The surface that this antibody covers is a mix of grease and positive charge. Aromatic and aliphatic side chains form its middle, while arginines and lysines crowd around them. It belongs to the protein component of bacterial ribonuclease P, which works with an RNA partner to mature transfer RNA. The binder is an antibody Fv, a heavy-chain and a light-chain variable domain, and its residues are numbered sequentially along each chain.

The target sequence was: MEQTLGKPERLNKRDFRYTKWAKAGRTPHFLLFKSKNEMSMKRFGVVVSRKVKGAVKRNRIKRLLREFFRLNKQLFGECVNYSVRVTRMPSSVTWDTVSREMQSLVVKAVKE

The starting design, our first baseline, was: VH: EVQLVQSGAEVKKPGASVKVSCKASGYTIDESTSYWVRQAPGQGLEWIGEIIQIIDYDNFNEKFKSRATLTVDTSTSTAYLELSSLRSEDTAVYYCARLAELDYWGQGTLVTVSS VL: DIQMTQSPSSLSASVGDRVTITCKASQNVRKSLAWFQQKPGKAPKGLIRSAKKLQSGVPSRFSGSGSGTDFTLTISSLQPEDFATYYCQQGNSNPPTFGQGTKVEIK

Co-folded model of the target and the binder:
């Protein structure tokens, strides 16, 4: 039951509590939010909207979004917390569809 | 300046529901945590749950999860706690708070459940 | 749930005294420990977050220390407005849980 082993870059429920969020961008299935952090790191969290049903699909899309962050950290800004809200489930929940949409979202949002 | 003003005291019978309001001024309610605790008479503090409306996030103490609902109405800048299937042990003062770099608290709402 | 045990449950002290309150967690909560002050009939007031980070507007006579399972709140020179009940709270694990409180009374 080790809660924070080896994953300081992953936001958990406790981390959301003291964060003031600002909208950073939107795509058909995702909303991106950001907040400044006081660490020398980039952190990432995923929230799936209550309106999105299906436990298997909800878990799959969370895993894909976290993997996207892990593999594409260079796209994310330093000293920033990011969270992604899944607003609608994509018709195809695959790496290709999730990563393509996320790349366009993050590249645009980080520019400004 | 940040202010949180809660609804007035309520007296309820067992089995009823209560909806406590928490009206916020001086900040944008949906961007930060609306945090709820309670305190039974002569006892300590107990966490109920929290909500951050803008990211569609909520989190509950499992003890209350089946009976508690947290909402935020951004048009009226008001957070709500609804607690159903009330029991006498739900008698307490209910507090809302806004948490961010600083925390601000409402004045509390006494809910009395008498059997 | 993580149990938070405060010591002492109450204490009597005079203005000017150094007061120390301890808080012990049943499991490692890292530095995710907050301290609150509450006066009768009033809402809690946050004093310290992250074990030792003083909140804005809180007098410097308040300080916090500790990590893991053992935490301390210290009031270096007690003032009349400091007579209150003090609570610790862990926020590391769900649900956040509070200690039983320590009542600081005038001697």
């Amino acid at each position: 039951m080790e809660q924070t082993l080896g994953k300081p870059e992953r936001l958990n429920k406790r981390d959301f509590r003291y964060t003031k969020w600002a909208k950073a961008g939107r795509t058909p299935h995702f909303l991106l939010f950001k907040s400044k952090n006081e660490m020398s790191m980039k952190r990432f969290g995923v929230v799936v909207s209550r309106k999105v049903k299906g436990a298997v699909k909800r878990n799959r899309i969370k895993r894909l979004l976290r993997e996207f962050f892990r593999l594409n950290k260079q796209l994310f800004g330093e000293c920033v917390n990011y969270s992604v809200r899944v607003t609608r489930m994509p018709s195809s929940v695959t790496w290709d569809t999730v990563s393509r949409e996320m790349q366009s979202l993050v590249v645009k949002a980080v520019k400004e | 300046e940040v202010q949180l003003v809660q609804s007035g005291a309520e007296v309820k019978k067992p089995g009823a529901s209560v909806k406590v309001s928490c009206k916020a001024s001086g900040y944008t309610i949906d961007e930060s945590t609306s945090y709820w605790v309670r305190q039974a008479p002569g006892q300590g503090l107990e966490w109920i749950g929290e909500i951050i409306q803008i990211i569609d996030y909520d989190n509950f103490n499992e003890k209350f999860k089946s009976r508690a609902t947290l909402t935020v109405d951004t048009s009226t800048s008001t957070a709500y706690l609804e607690l159903s299937s009330l029991r006498s042990e739900d008698t307490a003062v209910y507090y809302c708070a806004r948490l961010a770099e600083l925390d601000y608290w409402g004045q509390g709402t006494l809910v009395t459940v008498s059997s | 749930d993580i149990q938070m045990t405060q010591s002492p449950s109450s204490l009597s002290a005079s203005v000017g005294d150094r007061v120390t309150i301890t808080c012990k967690a049943s499991q490692n909560v890292r530095k995710s420990l907050a301290w609150f002050q509450q006066k009768p009939g009033k809402a809690p007031k946050g004093l310290i977050r992250s074990a030792k980070k003083l909140q804005s507007g809180v007098p410097s006579r308040f300080s916090g220390s500790g990590s893991g399972t053992d935490f301390t709140l210290t009031i270096s020179s007690l003032q009349p407005e400091d007579f209150a009940t003090y609570y610790c709270q862990q926020g590391n694990s769900n649900p956040p849980t509070f200690g039983q409180g320590t009542k600081v009374e005038i001697k």

The structures and binding outcomes below were all computed from predicted interfaces; none has been measured.

At the start, heavy-chain Ile52, Ile54 and Ile55 covered target Phe16, Trp21 and Phe33. Heavy-chain Glu50 paired with target Arg17, and heavy-chain Asp56 and Asp58 with target Arg50. On the light chain, Ser32 hydrogen-bonded to target Arg14 and Lys53 paired with target Glu38. In each round, one or more substitutions were made on the baseline, which changed only when a variant was predicted to bind better.

The first round combined heavy-chain E31S/A100G with light-chain K31S. Taken alone, this variant may well bind the target about as tightly as the baseline, by prediction, so the baseline stayed. Heavy-chain residue 31 held target Trp21 through a backbone-to-backbone hydrogen bond, and Ser31 kept it. Heavy-chain residue 100 only grazed target Tyr18 before and after, and light-chain residue 31 had no steady contact either way. The substitutions probably mattered little because the one firm contact among them did not depend on a side chain.

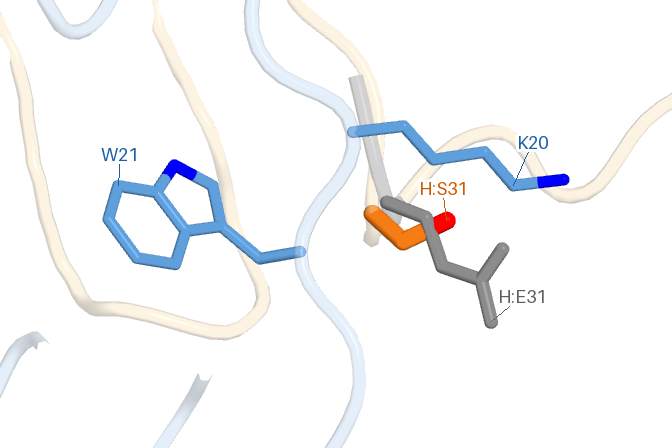
Close-up of heavy-chain E31S near target Lys20 and Trp21, with the old side chain in gray, the new one in orange and the target residues in blue. The close-ups each come from a single predicted structure, whose polar contacts are dashed; the description keeps to bonds found in a majority of the models.

The next round joined heavy-chain I52F/A100V with light-chain G91E/N92V. The combination was predicted to make binding essentially no different, and it was not carried forward. Heavy-chain Phe52 left target Phe16 for Trp21, while Val100 gained contact with target Tyr18, Thr19 and Lys20. Light-chain Glu91 hydrogen-bonded to Tyr18, but Val92 lost its neighbor's slight touch on Arg14. Elsewhere, heavy-chain Asp56 lost its salt bridge with Arg50. Gains and losses may have offset each other.

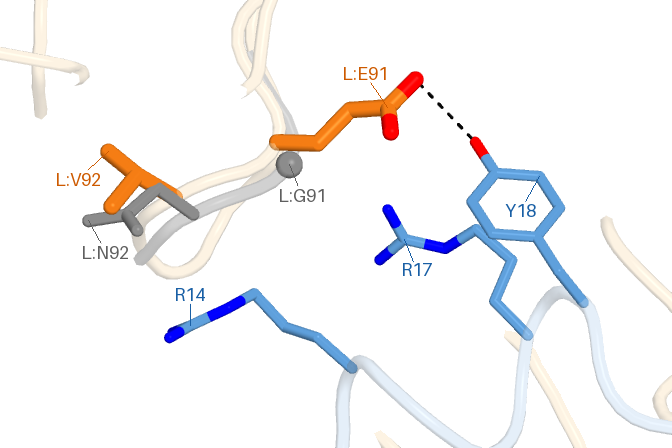
Close-up of light-chain G91E and N92V, with target Arg14, Arg17 and Tyr18.

Then came heavy-chain S32Y with light-chain S32E. What this pair did to binding, relative to the baseline, was improve it, according to the prediction, and it became the new baseline. Heavy-chain Ser32 had made only slight contact with target Thr19, whereas Tyr32 lay against Lys20. Light-chain Ser32 had hydrogen-bonded to target Arg14; Glu32 rested against the same arginine. Neighboring heavy-chain Glu31 also gained a salt bridge with Lys20. A larger aromatic ring on one chain and a negative charge near an arginine on the other both plausibly suit this surface, though the round cannot separate them.

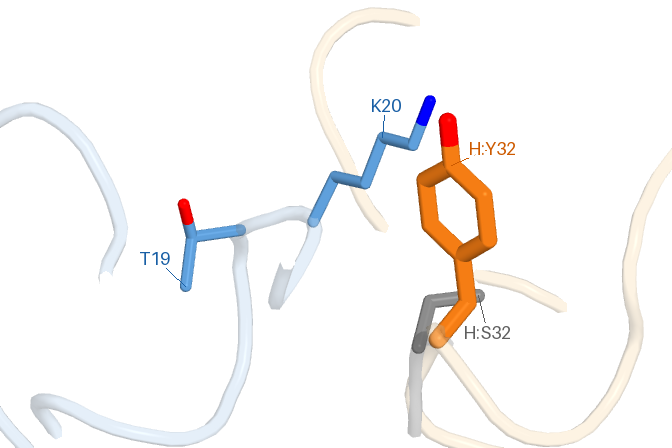
Close-up of heavy-chain S32Y, with target Thr19 and Lys20.

Heavy-chain I52L/I54L followed. Per the model, this pair probably boosted affinity for the target, and it was carried forward. Leu52 kept the contacts of Ile52 with target Phe16 and Trp21. Leu54 gave up a backbone hydrogen bond to Arg85 but spread from Phe33 alone to Trp21, Ala22, Lys23 and Phe33. The wider greasy contact at residue 54 is a likely source of the gain, although the two leucines were not tested apart.

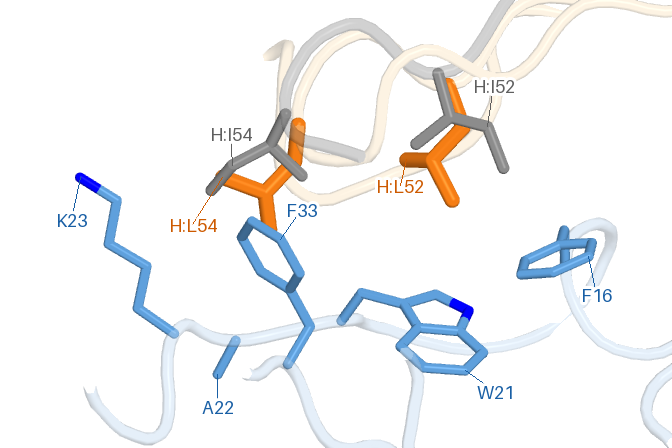
Close-up of heavy-chain I54L and I52L, with target Phe16, Trp21, Ala22, Lys23 and Phe33.

The following round put heavy-chain E31S/Y57W together with light-chain N92Y/P96I. Put simply, the set was predicted to make this binder stick to the target more tightly, and it became the baseline. Heavy-chain Ser31 lost the salt bridge with target Lys20 but stayed against that lysine, and its side chain added a hydrogen bond to the backbone of Trp21. Trp57 kept the contacts of Tyr57 with Lys13 and Phe16. Light-chain Tyr92 made only a light touch on Lys13, while Ile96 settled against Arg17, which Pro96 had hardly reached. These new contacts may have outweighed the lost charge pair, but no single substitution can claim the credit.

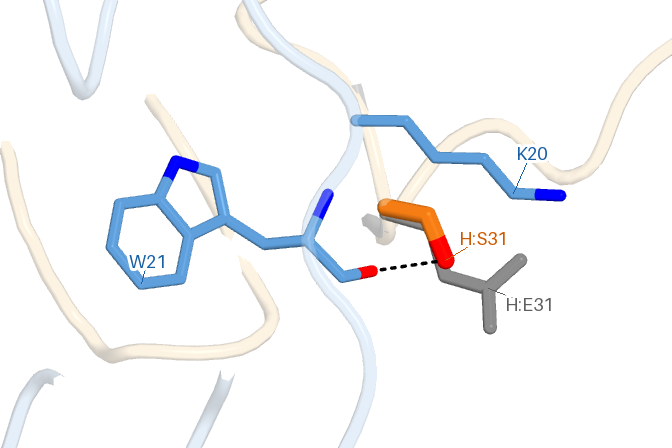
Close-up of heavy-chain E31S, with target Lys20 and Trp21.

Heavy-chain T33M/A100G came next. Taken alone, this variant may well bind the target far less tightly than the baseline, the model suggested, and it was dropped. Thr33 had hydrogen-bonded through its side chain to the backbone of target Phe16 while resting on Arg17. Met33 touched both residues but lost the hydrogen bond, which its side chain cannot replace. That loss may explain much of the drop, since residue 100 only brushed Tyr18 with either side chain. Still, the pair was not split.

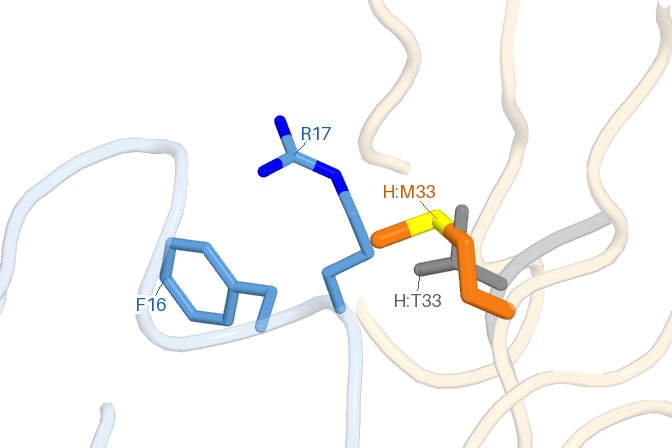
Close-up of heavy-chain T33M, with target Phe16 and Arg17.

Heavy-chain S31G was then paired with light-chain R49Y. The model expected the two to make binding about the same, and the baseline did not change. Gly31 kept the backbone-to-backbone bond to target Trp21 but lost the side-chain hydrogen bond there and the contact with Lys20. Light-chain Tyr49 sat against target Tyr18, just as Arg49 had. An aromatic ring can plausibly serve beside a tyrosine as well as an arginine does.

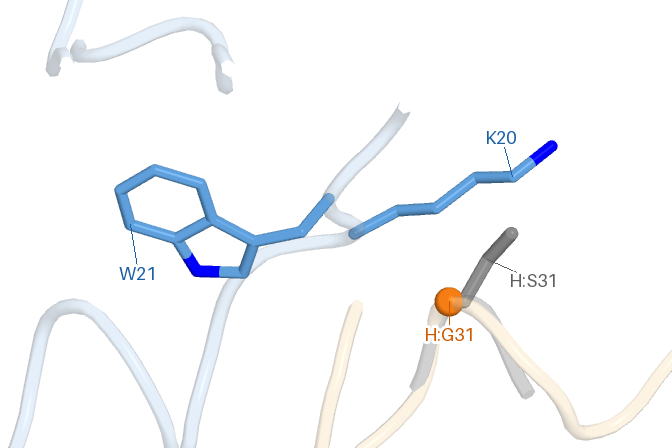
Close-up of heavy-chain S31G, with target Lys20 and Trp21.

Heavy-chain I55L/W57F was tried after that. What it did to binding, relative to the baseline, was essentially nothing, as predicted, so it was not kept. Leu55 touched the same target residues as Ile55: Phe16, Trp21 and Phe33. Phe57, like Trp57, lay against Lys13 and Phe16. Both exchanges kept a greasy side chain in place, which fits the flat result.

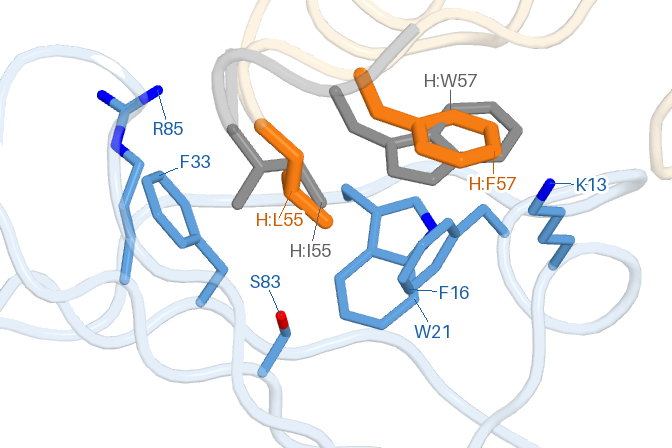
Close-up of heavy-chain I55L and W57F, with target Lys13, Phe16, Trp21, Phe33, Ser83 and Arg85.

The next variant carried heavy-chain S31E/Y32I/L99F. Per the model, it probably lowered affinity for the target by a large margin, and it was discarded. In the baseline, Ser31 held Trp21 and touched Lys20, Tyr32 also covered Lys20, and Leu99 rested on Tyr18. The model could not place the new variant reliably on the target, so there are no new contacts to compare. Losing the aromatic ring at residue 32 may have hurt, but the blame cannot be divided among the three.

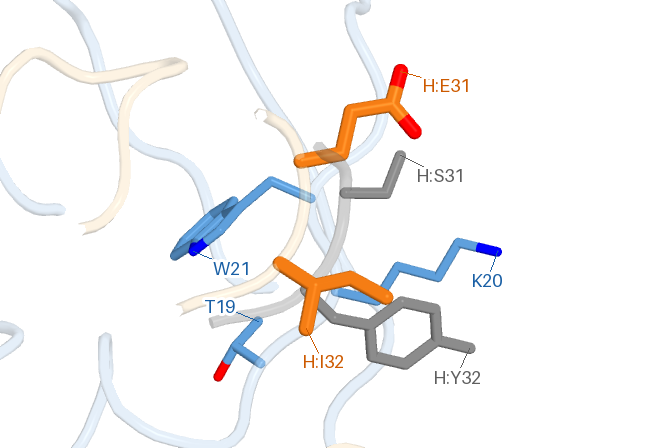
Close-up of heavy-chain S31E and Y32I, with target Thr19, Lys20 and Trp21.

Heavy-chain S31E/I55L came next. Put simply, it was predicted to make this binder stick to the target about as before, so the baseline stood. Glu31 kept its contact with target Lys20 and the backbone-to-backbone bond to Trp21, but lost the side-chain hydrogen bond to that tryptophan's backbone. Leu55 again matched Ile55 against Phe16, Trp21 and Phe33. A negative side chain beside a lysine is reasonable chemistry, which may be why the exchange was tolerated.

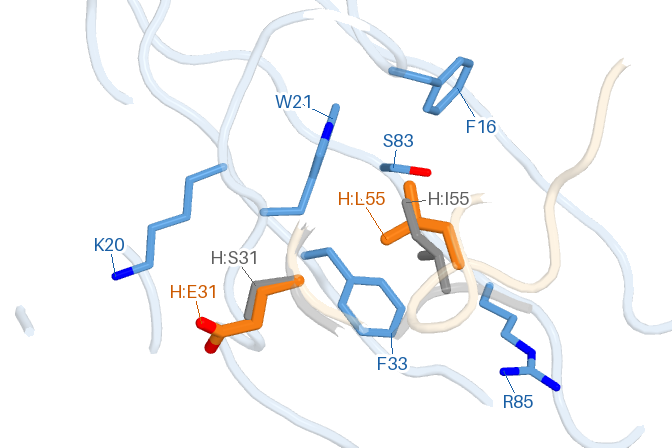
Close-up of heavy-chain I55L and S31E, with target Phe16, Lys20, Trp21, Phe33, Ser83 and Arg85.

Heavy-chain L54Y was next combined with light-chain G91E. Taken alone, this variant may well bind the target less tightly than the baseline, by prediction, and it was set aside. On paper the contacts grew: Tyr54 added Lys23 and a backbone hydrogen bond to Arg85, while light-chain Glu91 gained salt bridges with Arg14 and Arg17 and a hydrogen bond to Tyr18. Yet heavy-chain Ser31 lost its contact with Lys20 and its side-chain bond to Trp21, and Ile55 came away from Trp21. The bulkier tyrosine may have disturbed these neighbors.

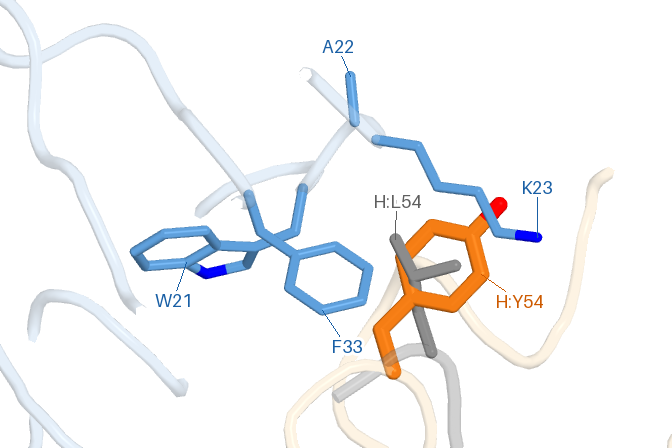
Close-up of heavy-chain L54Y, with target Trp21, Ala22, Lys23 and Phe33.

Heavy-chain L52I/L99F followed. The pair was predicted to make binding much weaker, and the baseline held. Ile52 touched target Phe16 and Trp21 just as Leu52 had. Phe99 stayed on Tyr18 and added Arg17. Only a contact between heavy-chain Asn59 and Lys13 disappeared, while several others appeared. The contacts do not explain so large a drop.

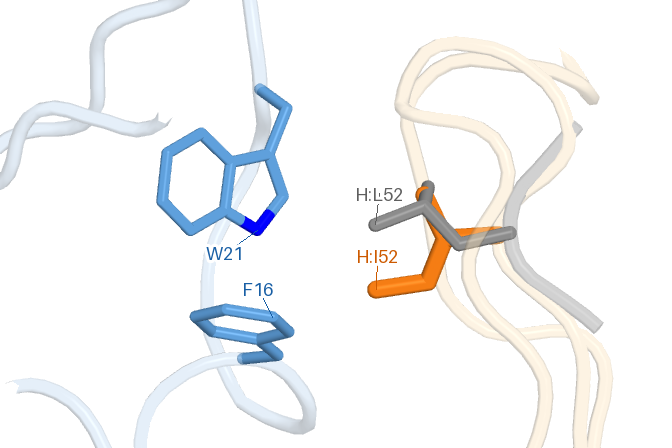
Close-up of heavy-chain L52I, with target Phe16 and Trp21.

The next round matched heavy-chain S31Q with light-chain I96Y. What the pair did to binding, relative to the baseline, was reduce it, in the model's estimate, and it was not adopted. Gln31 kept every contact of Ser31 and also lay against the target Trp21 side. Tyr96 stayed against Arg17, as Ile96 had. Nothing in these contacts accounts for the loss.

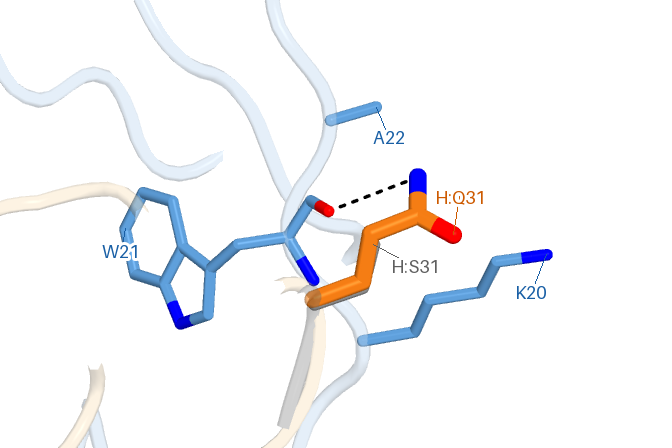
Close-up of heavy-chain S31Q, with target Lys20, Trp21 and Ala22.

Heavy-chain S31E/W57K/A100G/D103S was a broader change. Per the model, it probably lowered affinity for the target, and it was rejected. Glu31 formed a salt bridge with target Lys20 and kept the backbone bond to Trp21. Lys57 held on to Phe16 but lost Trp57's contact with Lys13. Residue 100 still only skimmed Tyr18, and residue 103 had no steady contact before or after. A positive side chain at residue 57, close to a target lysine, is a plausible weak point, but the round does not isolate it.

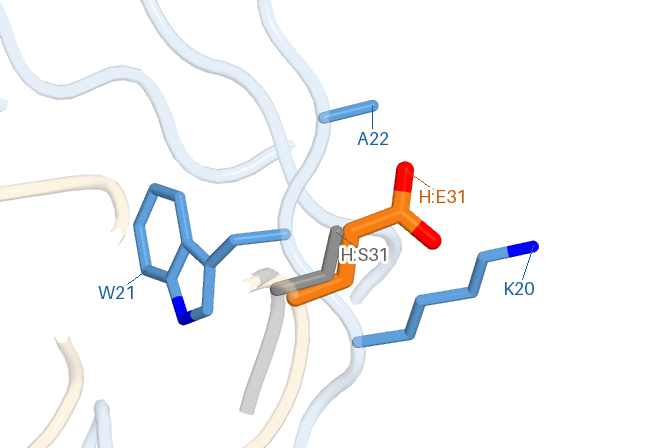
Close-up of heavy-chain S31E, with target Lys20, Trp21 and Ala22.

Then heavy-chain Y32R/E50F was joined to light-chain R49L/N94D. Put simply, the set was predicted to make this binder stick to the target far less tightly, and the baseline remained. Before the change, heavy-chain Tyr32 covered target Lys20 and Glu50 formed a salt bridge with Arg17; light-chain Arg49 lay on Tyr18 and Asn94 on Lys13. The new variant had no reliable predicted placement, so its contacts cannot be read. Replacing Glu50 removed a negative charge that had faced an arginine, a likely but unproven cause.

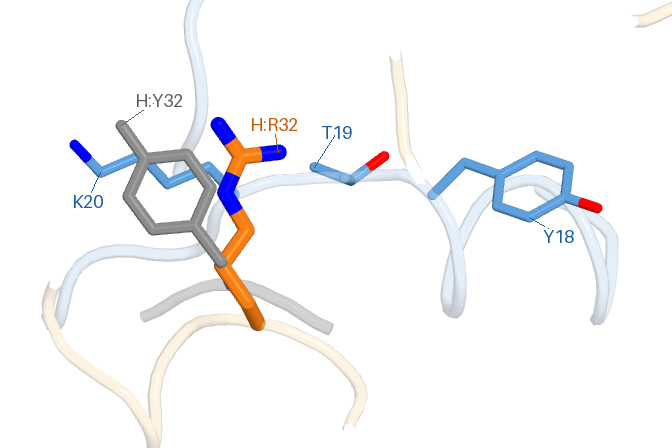
Close-up of heavy-chain Y32R, with target Tyr18, Thr19 and Lys20.

Heavy-chain Q53A/W57I was then combined with light-chain N94D. Taken alone, this variant may well bind the target more tightly than the baseline, the model indicated, and it took over as the baseline. Heavy-chain residue 53 had no steady contact in either form. Ile57 gave up Lys13 but kept Phe16 and reached Val47. Light-chain Asp94 turned Asn94's contact with Lys13 into salt bridges with Lys13 and Arg17. A negative charge between two positive ones is a sensible source of improvement, though Ile57 may have contributed too.

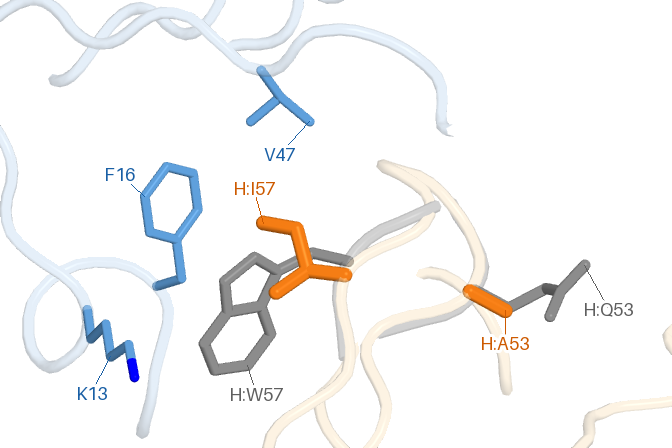
Close-up of heavy-chain W57I and Q53A, with target Lys13, Phe16 and Val47.

That last variant was the best design overall, predicted to bind far better than the starting one. Its sequence was: VH: EVQLVQSGAEVKKPGASVKVSCKASGYTIDSYTSYWVRQAPGQGLEWIGEILALIDIDNFNEKFKSRATLTVDTSTSTAYLELSSLRSEDTAVYYCARLAELDYWGQGTLVTVSS VL: DIQMTQSPSSLSASVGDRVTITCKASQNVRKELAWFQQKPGKAPKGLIRSAKKLQSGVPSRFSGSGSGTDFTLTISSLQPEDFATYYCQQGYSDPITFGQGTKVEIK

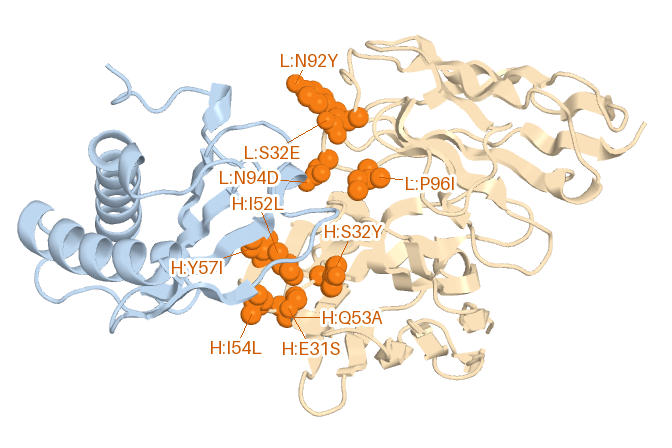
The whole final complex, with the target in pale blue, the binder in pale orange, and the side chains that differ from the start shown as orange spheres.

What, then, do the predictions favor against this target? The center of the interface wants greasy side chains on the heavy chain. Leucine at 52 and 54 and isoleucine at 55 and 57 cover Phe16, Trp21, Phe33 and Val47. Leucine served equally well at 55, and residue 57 accepted aromatic rings too. Lysine at 57 and tyrosine at 54 appeared only in weaker combinations, so both are best treated with caution.

Around that center, the target's positive charges call for acids. Heavy-chain Glu50 faces Arg17, Asp56 faces Arg50 and Arg85, and Asp58 faces Arg50; the two aspartates were never varied. On the light chain, Glu32 lies near Arg14 and Asp94 pairs with Lys13 and Arg17. More acid is not always better, since light-chain G91E never appeared in an improved variant. Light-chain Lys53 is the exception in charge, because it meets the target's Glu38.

At the edge near Thr19 and Lys20, heavy-chain Tyr32 is favored, and its replacements by isoleucine and arginine both came in sets predicted to fail badly. Heavy-chain Thr33 should probably keep its small, hydrogen-bonding side chain. Residue 31 is more forgiving: serine, glycine and glutamate all appeared in variants that held level, helped by a backbone bond that survived wherever the placement could be read. Leucine at heavy-chain 99 is the safer choice, as phenylalanine there came twice with a large predicted loss, never on its own. Light-chain Ile96, resting on Arg17, also looks preferable to tyrosine, with the same doubt about a shared round.